Designing a minibinder against a helix-turn-helix protein

The target was a helix-turn-helix protein from Sphingomonadaceae, or possibly one domain of it. Its site combined a loop near the amino terminus with neighbouring helices.

Target sequence: MDDVKVQVLPDGRVARADAAKFLGYQPKTLAEWHRLGKGPQSRMVGGRRFYHIDDLRTFAQGAAA

Starting binder, 89 residues: SMRRHMRRYRREYERLLREAEAEEARARQQGGGPGGPAAAALRQQRINYLALLLVIIAVYLKNSPPRKRRNAVRNFRAAEREYERLLAA

Structure prediction before any mutation:
């Protein structure tokens, strides 16, 4: 946790592992939230789950309240 | 501690901003003006990095005691203004 490596794709997509790291959760937590119909919005692309950075921002701002 | 955590995020964010500025400077040397495809891509990259900074500060605010939130709120508002400025440009 001392070094944050960040990959935000040019179109704003973030892979699940990176999204979890930004939010302070584990990837399985995001997977569970998706199954429950909650958490940040996501989509499957090429067999991988992606989150748009603006959706992460919206979710994080709501969680800060 | 939250202060050390925030300092590490700021250093990494500043590094990413320097890389984006260097890329923008190279695009300007190639004669790219505002409104071109290269300029639009660089603007989007800056928007993406600022959105990430807002995520990081929001997480910090969630985990901070009330008396330590004042500086983080100011940093959040400053980043939010810059984000909105880039969206309007």
């Amino acid at each position: 946790m001392d070094d944050v490596k960040v990959q935000v794709l040019p179109d704003g997509r973030v892979a699940r592992a990176d999204a979890a790291k930004f939010l302070g959760y584990q990837p399985k937590t995001l997977a569970e939230w998706h199954r429950l119909g909650k958490g940040p919005q996501s989509r499957m692309v090429g067999g991988r789950r992606f989150y748009h950075i603006d959706d992460l921002r919206t979710f994080a701002q709501g969680a800060a309240a | 501690s939250m202060r050390r955590h925030m300092r590490r995020y700021r250093r990494e964010y500043e590094r990413l901003l320097r890389e984006a500025e260097a890329e923008e400077a190279r695009a300007r040397q190639q004669g790219g003006g505002p409104g071109g495809p290269a300029a639009a891509a660089l603007r989007q990259q800056r928007i993406n990095y600022l959105a990430l900074l807002l995520v990081i500060i929001a997480v910090y605010l969630k985990n901070s005691p009330p008396r330590k939130r004042r500086n983080a709120v100011r940093n959040f508002r400053a980043a939010e203004r810059e984000y909105e400025r880039l969206l309007a440009a």

The binder's second helix lay against a hydrophobic patch formed by target Val8, Phe22, Leu23, Ile53 and Leu56. All structures were computer models, and effects on binding were predicted by evaluating their interfaces, not measured. Each round altered the template, meaning the best design so far. Residues below belong to the binder unless assigned to the target.

Round 1 combined A51L and L54S in the second helix, where Ala51 touched target Ile53 and Leu54 touched target Arg57. The variant was a far poorer predicted binder. It could not be placed reliably on the target, so its contacts were unknown, but leucine may have been too large for alanine's space.

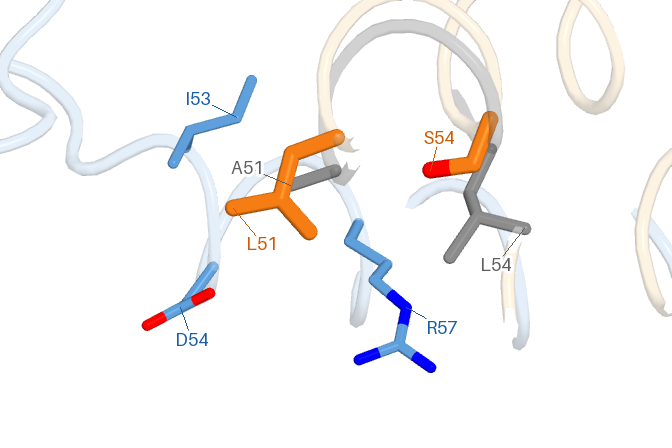
A51L and L54S, with old side chains in gray, new ones in orange, and target Ile53, Asp54 and Arg57 in blue. In every panel, a dashed line is a polar contact in that particular model; a bond that most other predictions lack is treated as absent in the text.

Round 2 tried N48T and A58P in the same helix. Asn48 touched target Val8 and hydrogen-bonded to the backbone of target Pro10, while Ala58 met target Ala60 and Gln61. A much poorer predicted binder resulted, with no dependable placement. Proline, lacking a backbone amide hydrogen, probably disturbed the helix.

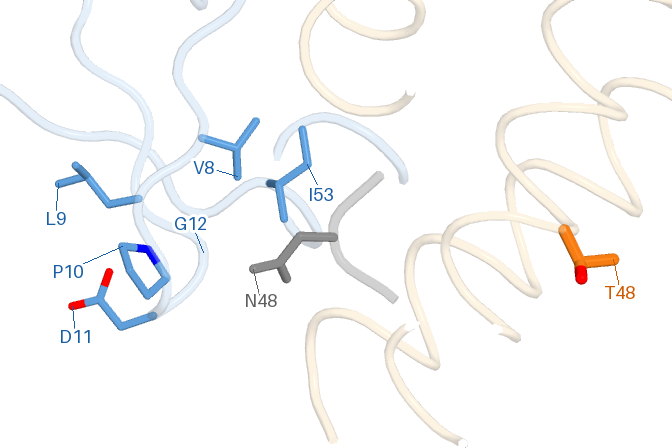
N48T overlaid on the template's pose, beside target Val8 through Gly12.

In round 3, N48L replaced that hydrogen-bonding asparagine, and E80G removed a third-helix glutamate that grazed target Gln61. This was a poorer predicted binder, and its position was uncertain. Leucine's side chain cannot hydrogen-bond and glycine tends to loosen helices, so either could have contributed.

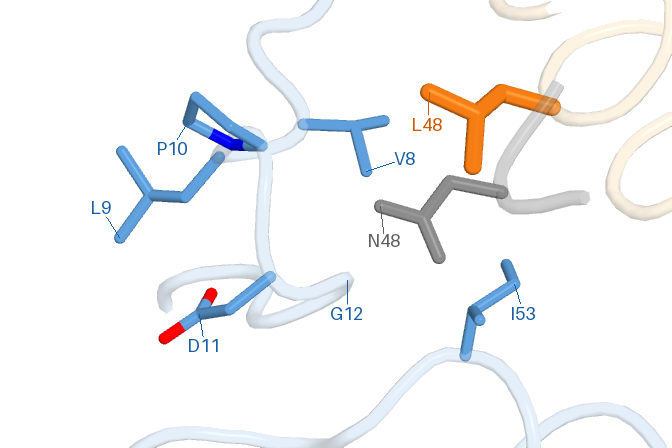
N48L near target Val8, Pro10 and Ile53.

Round 4 paired Y9K, at a first-helix tyrosine resting on target Val4, with A58V, facing target Ala60 and Gln61. The pair made a poorer predicted binder. No trustworthy complex emerged, leaving the cause open.

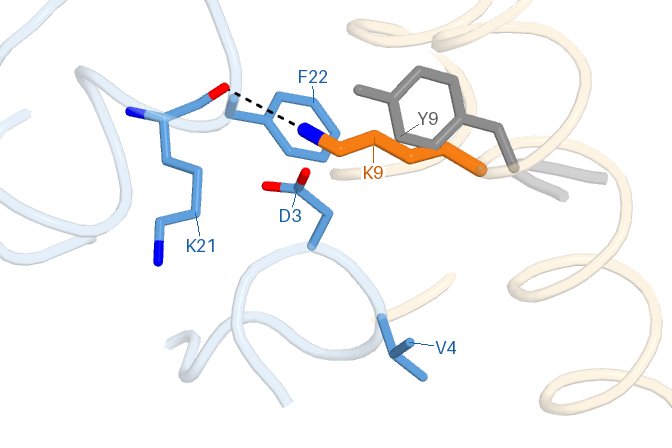
Y9K with target Asp3, Val4, Lys21 and Phe22.

Round 5 introduced A51Y, opposite target Ile53, and K62L, at a lysine hydrogen-bonded to target Tyr25. The design was a far poorer predicted binder and found no convincing fit. Crowding by the aromatic ring and loss of the polar contact were both plausible causes.

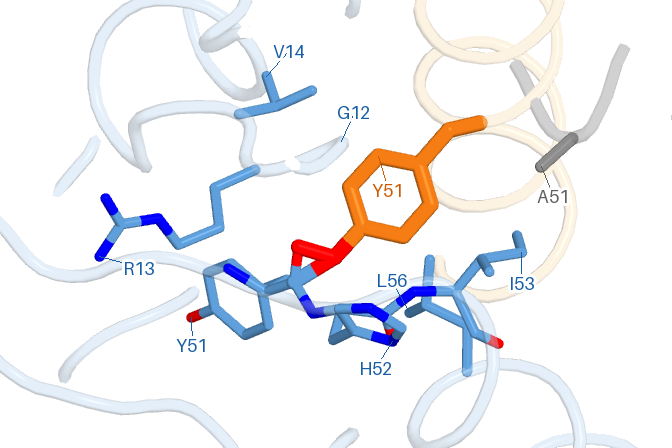
A51Y near target Val14, Ile53 and Leu56.

In round 6, N48I and A51Y changed the residues meeting target Val8, Pro10 and Ile53. Again the result was a much poorer predicted binder without a reliable placement. It may have suffered from adding bulk while giving up a hydrogen-bond donor one helical turn away.

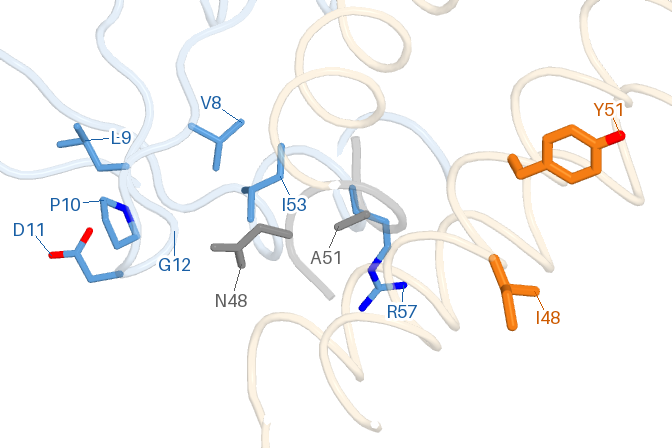
N48I and A51Y overlaid on the template's pose, with target Val8, Pro10 and Ile53.

Round 7 tested A51I and K62R, at the positions contacting target Ile53 and Tyr25. This variant was a poorer predicted binder, with an unresolved arrangement. Arginine preserved the positive charge, so the branched isoleucine seemed the likelier cause, though it was not tested alone.

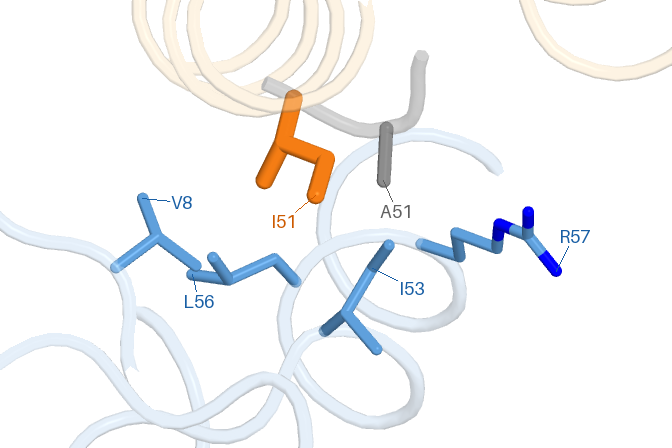
A51I among target Val8, Ile53, Leu56 and Arg57.

Round 8 made V55M and E80S. Val55 sat against target Phe22, Leu56 and Arg57, whereas Glu80 only brushed target Gln61. The outcome was a far poorer predicted binder that could not be positioned with confidence. Methionine was perhaps too long for this central spot.

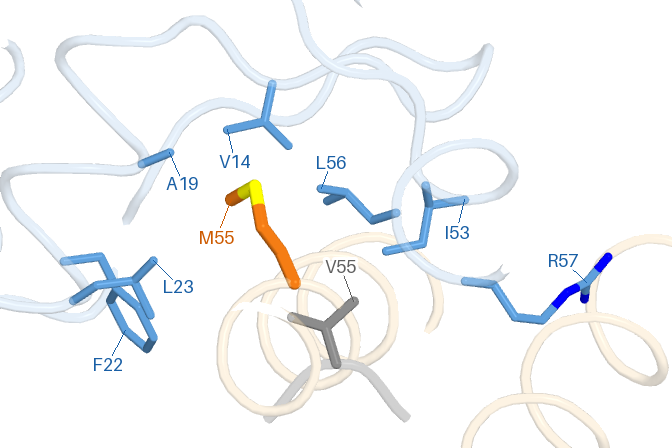
V55M among target Phe22, Leu23, Leu56 and Arg57.

Round 9, still working from the starting design, combined L54Y and P65D. Leu54 lay against target Arg57, and Pro65, in a loop, had no persistent target contact. The variant was a far better predicted binder and became the template.

Tyr54 reached target Arg57, Ala60 and Gln61, and the binder shifted. Tyr13 met target Arg57, Gln45 touched target Pro10 and hydrogen-bonded to the backbone of target Val8, and Tyr9 left target Val4. Either the broader ring or the altered loop could have encouraged this arrangement.

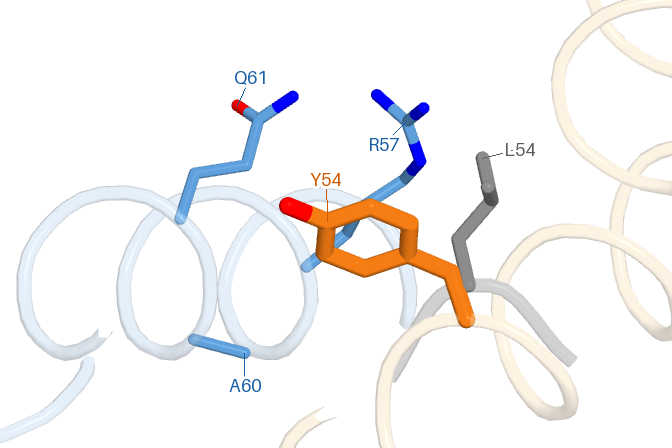
L54Y beside target Arg57, Ala60 and Gln61.

In round 10, Q45R replaced the glutamine at target Val8 and Pro10, and Y54L restored leucine where tyrosine had spanned target Arg57, Ala60 and Gln61. This gave a better predicted binder, and both substitutions were kept.

Arg45 had no lasting contact, and Leu54 retained only target Arg57. However, hydrogen bonds appeared from Tyr13 to target Arg57 and from Asn48 to the backbone of target Leu9, suggesting an indirect benefit. Tyr54 was evidently dispensable, at least alongside Arg45 and Asp65.

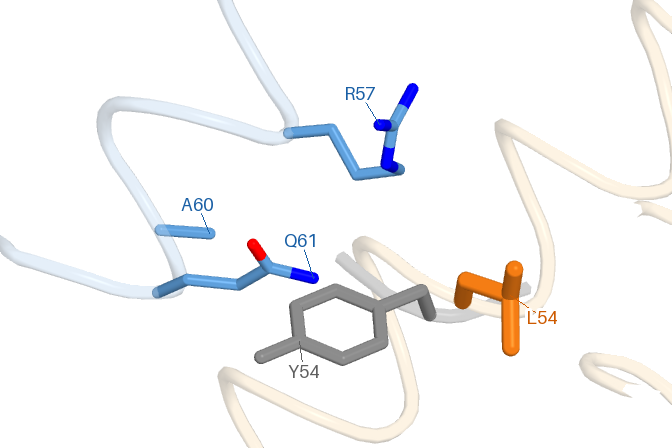
Y54L beside target Arg57, Ala60 and Gln61.

Round 11 tried Y49F and E82W. Tyr49 lay against target Val6 and Val8 and hydrogen-bonded to their backbone, while Glu82 touched target Val6. The design was a much poorer predicted binder. Phe49 scarcely reached those valines, and Ala78 lost target Val6, although Trp82 kept it. The missing hydroxyl probably released the target loop, but tryptophan's bulk may also have mattered.

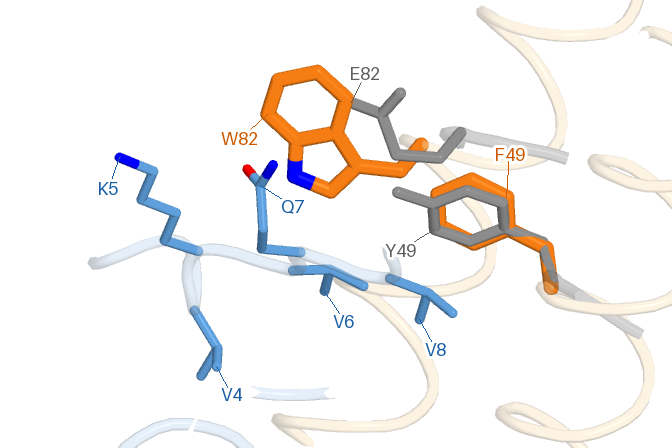
Y49F and E82W along target Val4 through Val8.

Round 12 paired V55L, at a valine touching target Leu56 and Arg57, with K68P, at a third-helix lysine skimming target Gly24 and Tyr25. It produced a comparable predicted binder, and the template stayed. Leu55 added target Phe22 and Leu23, while Pro68 made no regular contact. Losing the Tyr13 hydrogen bond to target Arg57 and the Glu82 contact with target Val6 may have offset the extra packing.

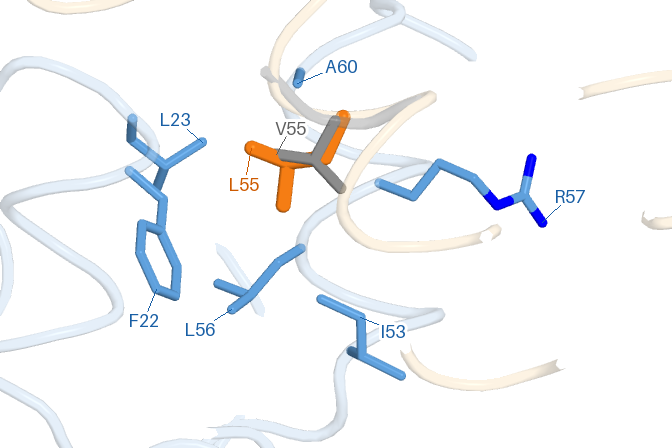
V55L among target Phe22, Leu23, Leu56 and Arg57.

Round 13 brought L52P and R81Q. Leu52 nestled among target Val8, Phe22 and Ile53, while Arg81 had no stable target partner. A far poorer predicted binder followed. Pro52 lost target Ile53 and Tyr49 lost target Val8, although Val55 and Ile56 gained contacts. Proline likely distorted the main binding helix.

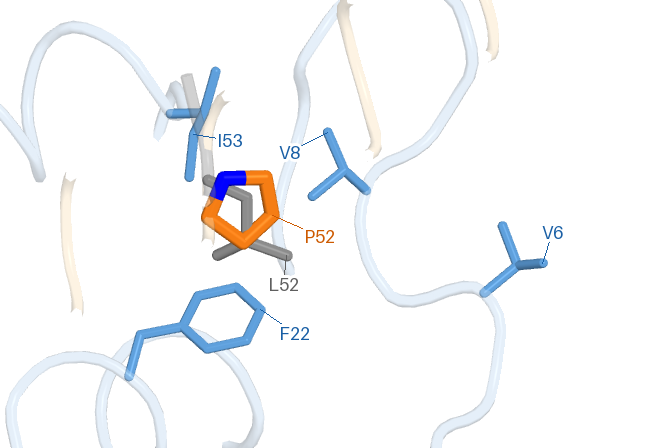
L52P with target Val6, Val8, Phe22 and Ile53.

In round 14, A51I and L52I altered neighbours that together covered target Val8, Phe22 and Ile53. This too was a far poorer predicted binder. Ile51 still met target Ile53, but Ile52 missed target Val8, and hydrogen bonds from Asn48 to target Leu9 and Tyr49 to target Val8 disappeared. Branching close to the backbone may have kept the helix from seating closely.

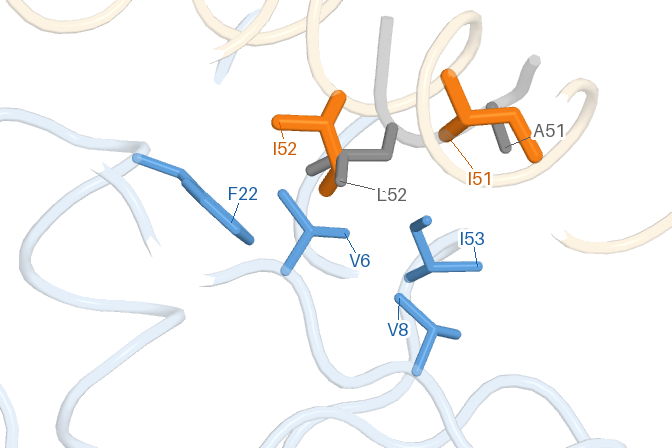
A51I and L52I with target Val8, Phe22 and Ile53.

Round 15 combined Y9K and A58T. Tyr9 by then had no consistent target contact, and Ala58 touched target Ala60. The variant was a better predicted binder and became the template. Thr58 kept that contact and Lys9 gained none, while Tyr13 left target Arg57 and Glu82 left target Val6. These contacts did not explain the gain. Y9K had fared differently in round 4, with another partner and template.

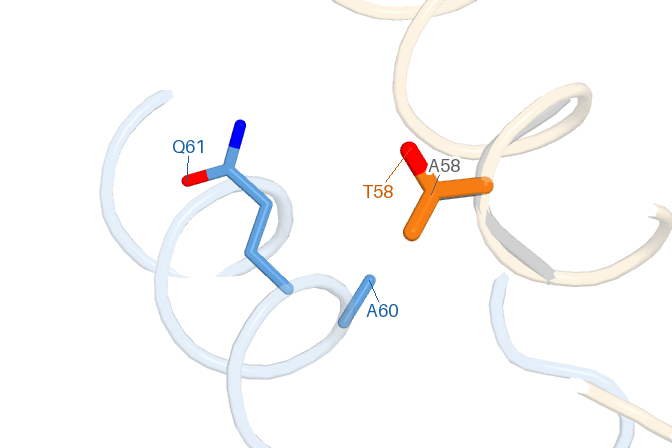
A58T beside target Ala60 and Gln61.

Round 16 made R45A and N48R. Arg45 now rested on target Pro10, while Asn48 touched target Val8 and hydrogen-bonded to the backbone of target Leu9 and Pro10. The result was a poorer predicted binder. Ala45 lost contact, and Arg48 met target Val8 and Gly12 without those hydrogen bonds. Asparagine's short amide probably matched this loop more closely.

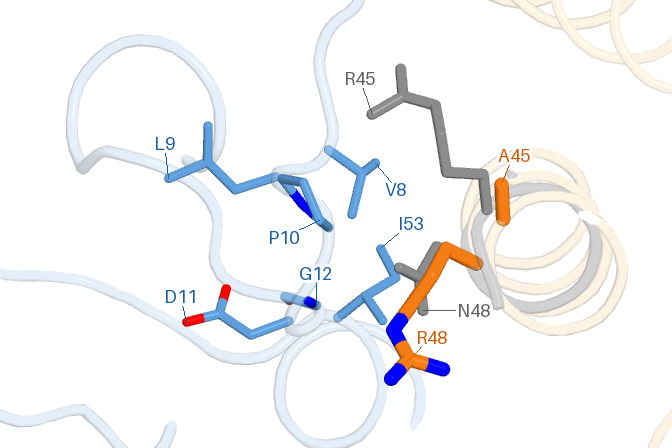
R45A and N48R along target Val8 through Gly12.

Round 17 tested L52D, at the leucine contacting target Val8, Phe22 and Ile53, with A79H, at an alanine grazing target Val6. The design was a much poorer predicted binder with no credible placement. Burying a charge among hydrophobic residues was the likely cost.

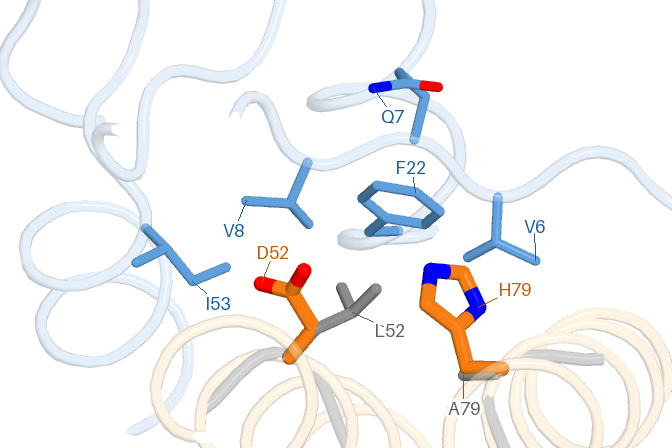
L52D and A79H overlaid on the template's pose, with target Val6, Val8, Phe22 and Ile53.

Round 18 paired V55L, facing target Leu56 and Arg57, with R85H, at a third-helix arginine lacking sustained target contact. It yielded a far poorer predicted binder whose position was uncertain. Because Leu55 had been tolerated in round 12, size alone was an insufficient explanation, and His85 or the changed template may have contributed.

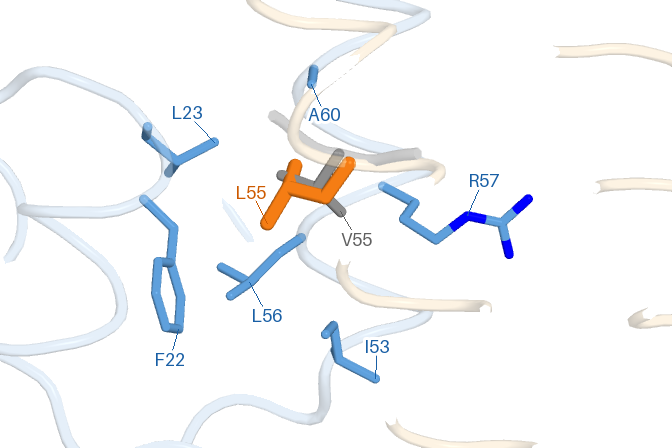
V55L with target Phe22, Leu23, Leu56 and Arg57.

The best design was the one from round 15, a far better predicted binder than the start. It carried Y9K, Q45R, A58T and P65D.

Final sequence: SMRRHMRRKRREYERLLREAEAEEARARQQGGGPGGPAAAALRQRRINYLALLLVIITVYLKNSDPRKRRNAVRNFRAAEREYERLLAA

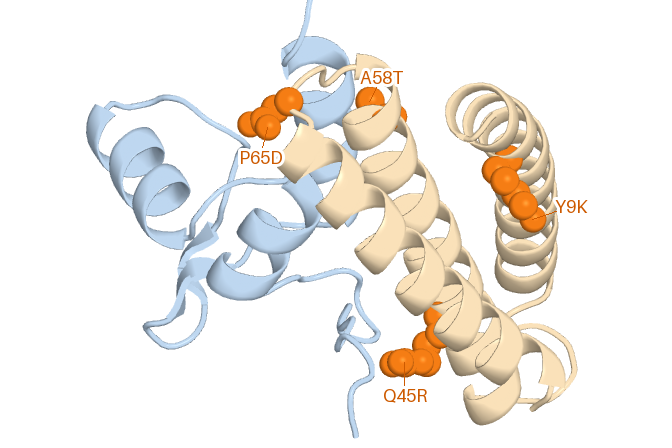
The final complex, with the target in pale blue, the binder in pale orange, and side chains differing from the start as orange spheres.

Since substitutions came in pairs, preferences at single positions remained inferences. The predictions favored a second helix with closely fitted hydrophobic side chains: small Ala51 against target Ile53, Leu52 among target Val8, Phe22 and Ile53, and Val55 against target Leu56 and Arg57, where leucine was tolerated in only one setting. Beside this core, they favored Asn48 and Tyr49, whose amide and hydroxyl hydrogen-bonded to the backbone of the target loop.

At the edges, the favored design placed Arg45 on target Pro10, Thr58 on target Ala60 and Val59 on target Leu23, with Arg74 and Ala78 covering target Val4. The predictions argued against enlarging binder position 51, putting charge or even isoleucine at 52, introducing proline into the binding helix, and replacing the hydrogen-bonding side chains at 48 and 49.